Client: What chemical problem does this site on the SCP2 domain-containing protein from Nitrospirota pose for a nanobody?

Consultant: It combines greasy helical side chains with a strand, polar loops and a few charges. A binder has to cover the nonpolar surface without stranding polar groups away from water. All structures and outcomes here are computed predictions, untested by experiment.

Client: The target sequence is: MHRRRYGSRATMTPPALKAFFQALPRALDRDAAEDLDAVYQFDLSGPQGGQYVVKIQDGACVVEEGRHPDPHVTLAMAGEDCMKVLNGQLSGPSVLMSGRLRITGDIGLAMQLKALFPTLT

The starting nanobody is: QVQLVESGGGMVQPGGSLRLSCAASGFTSSNSLMSWVRRAPGKGPEWVSTILERYGITDYADSVKGRFTISRDNAKNTLYLQMNSLKPEDTALYYCAKVVLVDGLQRTYWGQGTQVTVSS

Backbone model:
Amino acid sequence: MHRRRYGSRATMTPPALKAFFQALPRALDRDAAEDLDAVYQFDLSGPQGGQYVVKIQDGACVVEEGRHPDPHVTLAMAGEDCMKVLNGQLSGPSVLMSGRLRITGDIGLAMQLKALFPTLT
Amino acid sequence: QVQLVESGGGMVQPGGSLRLSCAASGFTSSNSLMSWVRRAPGKGPEWVSTILERYGITDYADSVKGRFTISRDNAKNTLYLQMNSLKPEDTALYYCAKVVLVDGLQRTYWGQGTQVTVSS
């Protein structure tokens, strides 16, 4: 039983995307969302990916796993990149301009996410 | 038909200022995003700043925050980048880009670039 060190620091994995999306309803800025009726589809690829629907209506936010049949905007990117954006390590515009984020639908709604969830960092 | 034309580049000493312009023509929608991206010698493209045209929301790379200001003139359909406190590491070819959605598909248009050289 030699020197089995349980002491190499585990690489700090960002919180699972599922837990982040489940917390979004609590983080919504109601004033920013007051007159908004929008459905956001997140299509996140790779090992930590997933599909999430974020619905904003009547100053409230509901999050579901899966695909919506007719979202107003779809954001497609690697789940790892999405975690970096959510952790403040990358900006949304940076990943868009480098080609790592693809937006389908209303680009204005995609860019409003920062104002809707200002406490996510 | 659509066109982005940058201007305002040049040579400047460290600590100096320049204002870049990007004239946009042929676009029919203002619900879009415009960006400045730069390419230094021997390096890949680096995002500098973005403005969301309809809402006026702006964002900046950390390396330029507090020194650069993105803005636009809606009447002239022109994007600006005010660059203050310039450093040698700001030397690059600066591109204007516009991201629009055409029939739901993301389409990015690029200008030809304008050279900024900061040297003592």

How do they meet?

Consultant: Numbering runs sequentially along each chain, with no antibody scheme. Binder S35, W47, V99 and W110 gather around target M97, while binder L33 lies against target L96, I107 and M111. Binder Q106 hydrogen bonds to the backbone of target I103, and binder D59 forms a salt bridge with target K114.

Client: What does V to A at position 99, in the binder's CDR3, do?

Consultant: It ranks far worse than the start. Valine rests against target M97, and with alanine the nanobody has no reliable placement. Removing two methyl groups probably leaves a hollow beside that methionine.

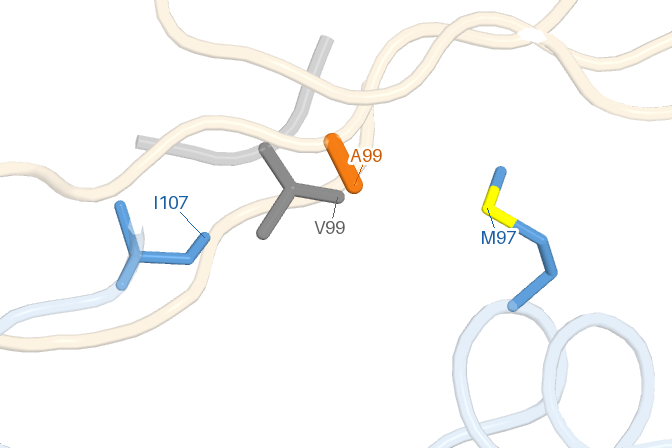
V to A at position 99, with the old side chain gray, the new one orange, and target M97 and I107 blue. The close-ups each come from a single predicted structure, whose polar contacts are dashed; the text counts only contacts that most of the models share.

Client: And N to T at position 31, in CDR1?

Consultant: It scores about level with the start, so it is not kept. Asparagine grazes target D106, I107 and G108, and threonine grazes the latter two. Neither seems to contribute much in this setting.

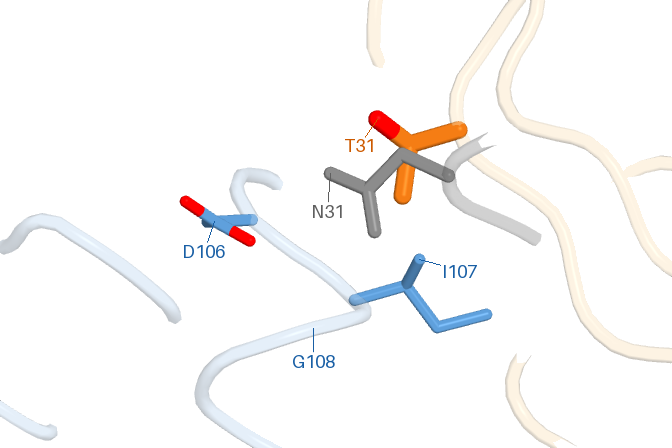
N to T at position 31, beside target D106, I107 and G108.

Client: How about Q to L at position 106, in CDR3?

Consultant: That comes out far behind in the prediction. Glutamine's amide bonds to the backbone of target I103, in the strand, whereas the leucine variant finds no dependable pose. Leucine's side chain cannot hydrogen bond, which is the likely cause.

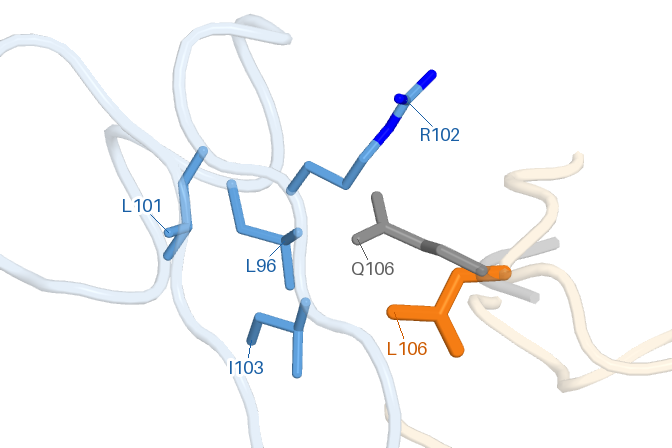
Q to L at position 106, with target L96, L101, R102 and I103.

Client: Suppose a trial pairs S to M at position 35 with V to Y at position 99.

Consultant: The pair ranks worse than the start. Both original residues touch target M97, from CDR1 and CDR3 respectively, and the variant cannot be placed with confidence. Larger side chains may crowd the methionine, though this trial cannot divide the blame.

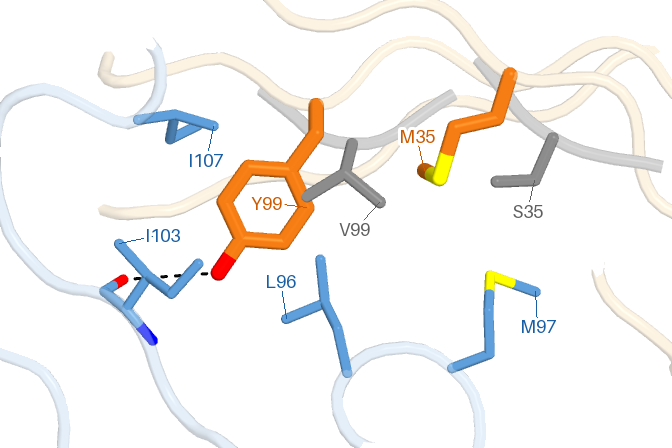
S to M at position 35 and V to Y at position 99, with target L96, M97, I103 and I107.

Client: What about Y to K at position 55, in CDR2?

Consultant: It scores far above the start and becomes the current lead. Tyrosine lies against target G108, while lysine only brushes target Q112. Elsewhere, binder N31 gains a hydrogen bond to the backbone of target G105, and binder T50 and L52 reach target M111 and I107, respectively. Replacing a rigid ring with a flexible, water-friendly chain may let the neighbours settle closer.

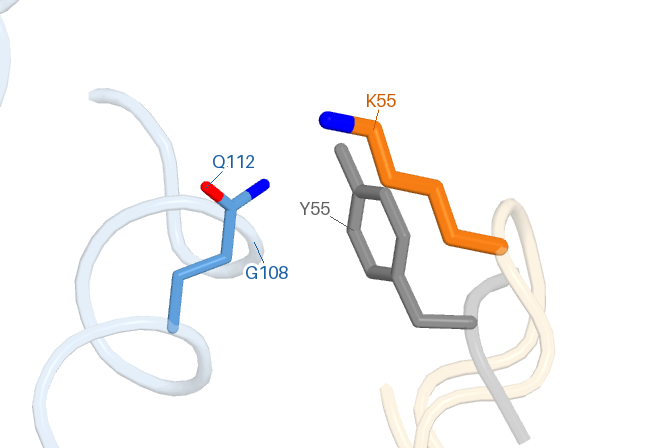
Y to K at position 55, near target G108 and Q112.

Client: With K55 in place, how does L to V at position 33 fare?

Consultant: It is expected to hurt. This CDR1 leucine spans target L96, I107 and M111, but the shorter valine misses L96. The neighbouring contacts that arrive with K55 also disappear, although others form. Leucine's reach seems useful across this nonpolar patch, and L33 stays.

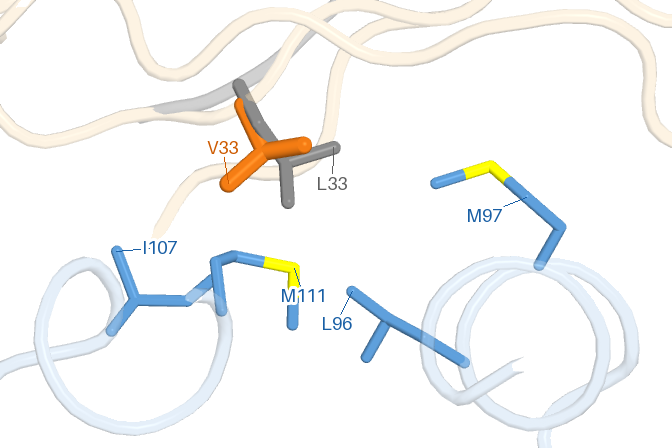
L to V at position 33, with target L96, M97, I107 and M111.

Client: What happens with D to R at position 103, in CDR3?

Consultant: It ranks far worse than the current lead. Neither residue holds a steady contact with the target. Binder V37 leaves target M97 and binder I57 meets target Q112, but these shifts do not explain so large a drop.

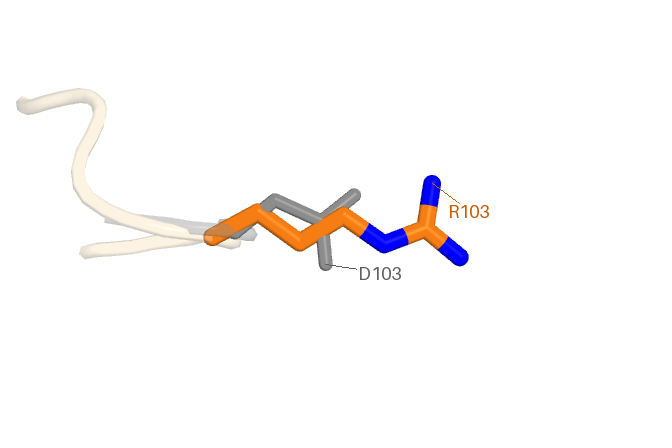
D to R at position 103, with no target residue close enough to be drawn.

Client: And S to L at position 32, in CDR1?

Consultant: The substitution scores far below the current lead. Serine only skims target I107, and with leucine the nanobody's placement becomes uncertain. The loop may need a small residue here to keep its shape.

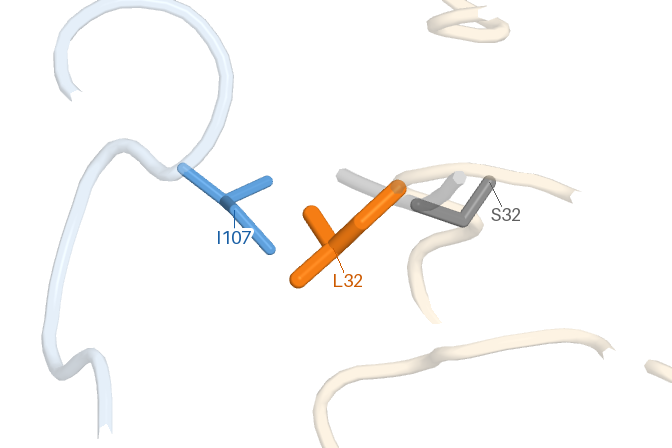
S to L at position 32, beside target I107.

Client: How does V to I at position 99 compare?

Consultant: It comes out far behind. Isoleucine keeps the contact with target M97 and adds target L96, but binder L33, L52 and L101 lose their contacts with target L96, I107 and I103, respectively. Taken with the alanine and tyrosine trials, this suggests a space fitted to valine, where even an extra carbon disturbs the neighbours.

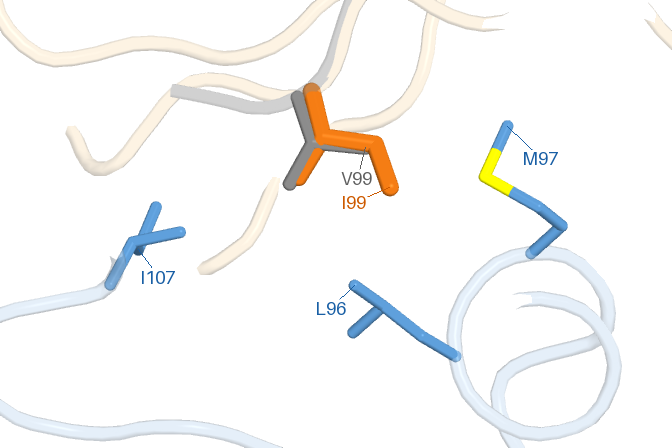
V to I at position 99, with target L96, M97 and I107.

Client: What about L to D at position 101, in CDR3?

Consultant: That is expected to hurt greatly. Leucine covers target I103 and I107, whereas aspartate touches target G105 and I107. Binder N31 and Q106 lose hydrogen bonds to the backbones of target G105 and L101, respectively, and binder L52 leaves target I107. Pressing a charge against nonpolar surface probably carries a steep cost in lost hydration.

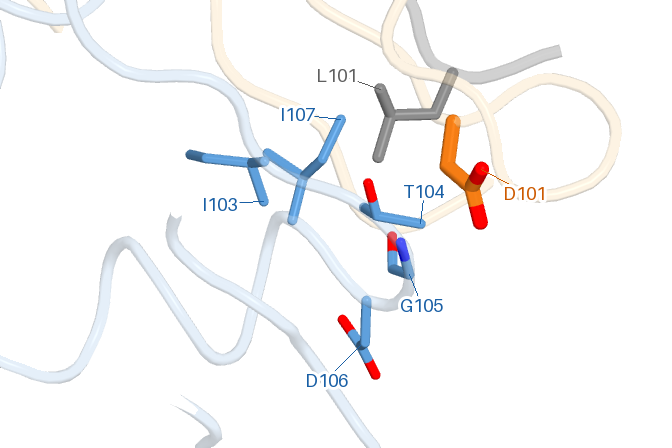
L to D at position 101, along target I103 through I107.

Client: And S to T at position 32?

Consultant: It ranks worse than the current lead. Serine's faint touch on target I107 goes, as does binder N31's bond to target G105. Binder L52 and L101 slip off target I107 and I103, despite gains elsewhere. As with leucine, added bulk may distort CDR1.

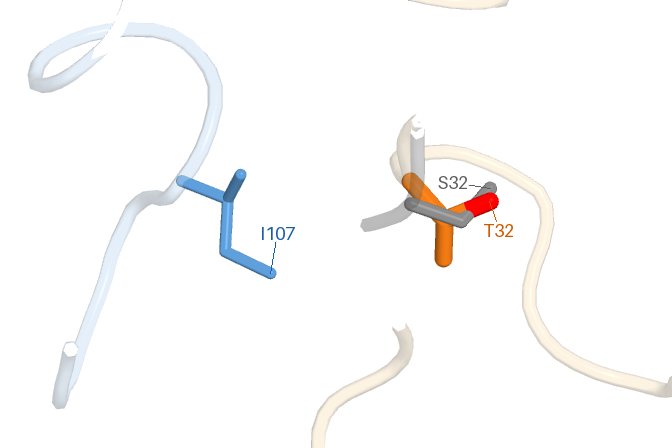
S to T at position 32, near target I107.

Client: What does L to I at position 101 do?

Consultant: It comes out ahead, joining K55 in the current lead. Both isomers touch target I103 and I107. Binder T50 gains target P93, while binder Q106 loses its bond to the backbone of target L101. Branching nearer the backbone may suit this spot, but the contacts give no clear reason.

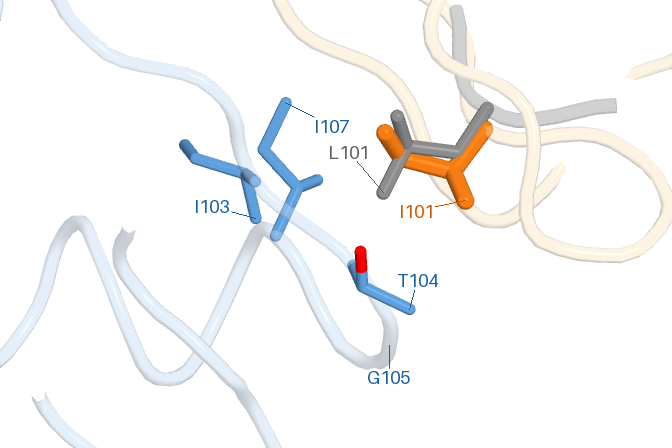
L to I at position 101, with target I103, T104, G105 and I107.

Client: Suppose L to E at position 52 comes with L to E at position 105.

Consultant: Together they rank better, and both enter the current lead. In CDR2, E52 keeps leucine's contacts with target G108 and M111 but gives up I107. Binder I57 settles onto target M111 and Q112, and binder T50 leaves target P93. Position 105, in CDR3, has no stable target contact either way, so glutamate might simply suit its surroundings. Neither substitution can be credited alone.

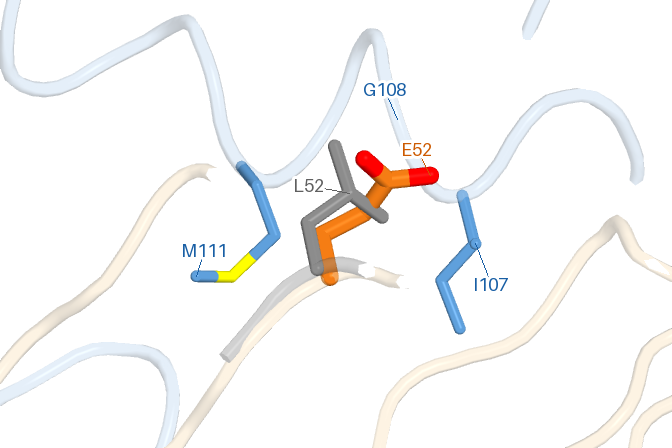
L to E at position 52, with target I107, G108 and M111.

Client: How about G to W at position 104 with Q to Y at position 106, both in CDR3?

Consultant: This trial scores far below the current lead. Glycine lightly touches target T104, while tryptophan finds no lasting partner. Tyrosine lies against target L96 and bonds to its backbone, replacing glutamine's bond to target I103. Binder R54 gains a salt bridge to target D106, and binder K55 meets target G108, so new contacts alone guarantee little. Losing the strand bond or glycine's flexibility could be responsible.

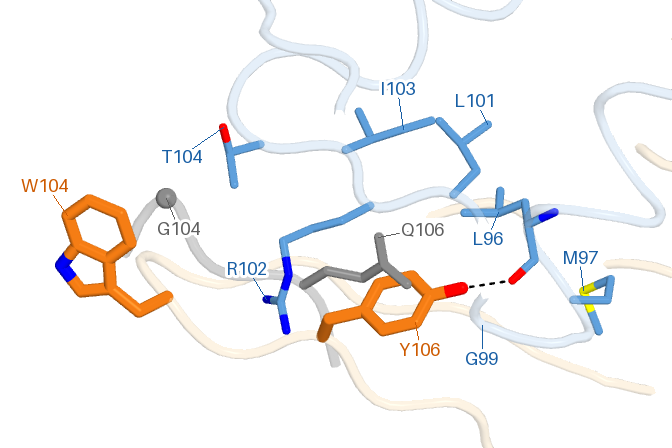
G to W at position 104 and Q to Y at position 106, with target residues including L96, I103 and T104.

Client: And N to W at position 31 with Q to W at position 106?

Consultant: The prediction puts that pair far behind. In the current lead, binder N31 bonds to the backbone of target G105 and I107, and binder Q106 to that of target I103. With both tryptophans, no trustworthy pose emerges. Bulky rings probably cannot reproduce the amides' bonds, though their separate effects are unknown.

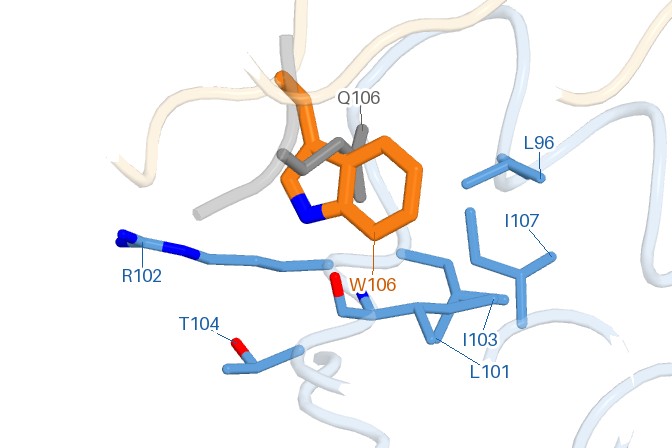
Q to W at position 106, with target L96, L101 through T104, and I107.

Client: What about I to L at position 57, in CDR2?

Consultant: The ranking is essentially unchanged, and I57 stays. Either residue lies against target M111 and Q112, and with leucine, binder T50 regains target P93. The position appears to accept both shapes.

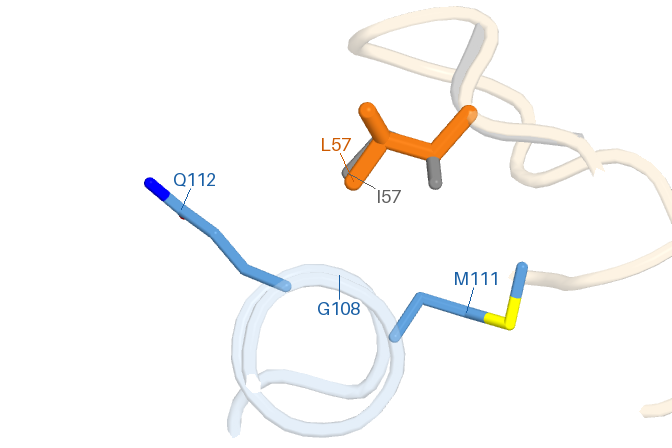
I to L at position 57, with target G108, M111 and Q112.

Client: And I to V at position 101?

Consultant: It scores about the same as the current lead, which keeps I101. Valine retains the contacts with target I103 and I107 and adds T104. Like isoleucine, it is nonpolar and branches at the beta carbon, which may be what this position prefers.

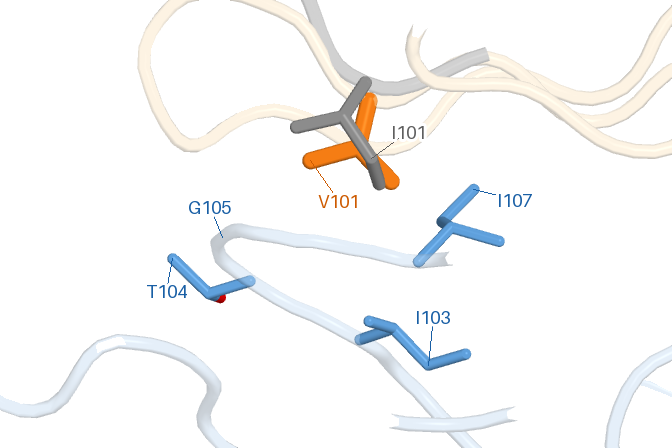
I to V at position 101, with target I103, T104, G105 and I107.

Client: Which design ranks best overall?

Consultant: The one carrying Y to K at position 55, L to I at position 101, and L to E at positions 52 and 105. It ranks far better than the start, with a confidently predicted interface.

Its sequence is: QVQLVESGGGMVQPGGSLRLSCAASGFTSSNSLMSWVRRAPGKGPEWVSTIEERKGITDYADSVKGRFTISRDNAKNTLYLQMNSLKPEDTALYYCAKVVIVDGEQRTYWGQGTQVTVSS

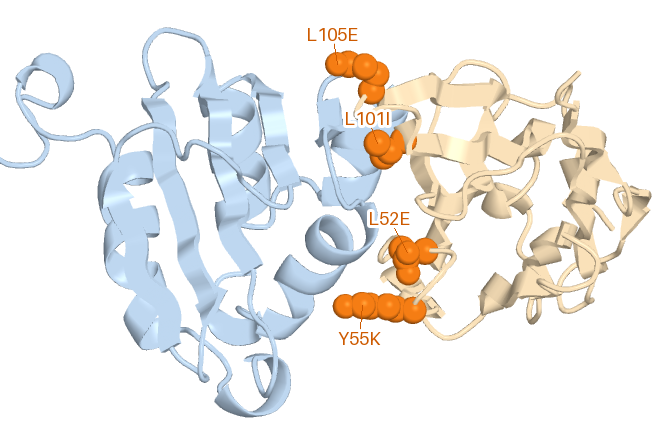
The whole final complex, with the target pale blue, the binder pale orange, and side chains that differ from the start as orange spheres.

Client: So what does this target want from a binder?

Consultant: The predictions favor a closely fitted nonpolar centre. Binder S35, V37, V99 and W110 surround target M97, with valine preferred at 99. Binder L33 supplies the length to span target L96, I107 and M111, and isoleucine or valine at binder position 101 covers target I103 and I107. Isoleucine or leucine serves at binder position 57.

Around that centre, they favor polar partners. The amides of binder N31 and Q106 bond to the target's backbone, binder D59 pairs with target K114, and binder K55 hydrogen bonds to target Q112 in the best design. The glutamates at binder positions 52 and 105 are supported only as a pair.

On the binder, the predictions argue against resizing V99, shortening L33, enlarging S32, keeping tyrosine at 55, placing aspartate at 101 or arginine at 103, and trading the amide of Q106 for a greasy or aromatic side chain.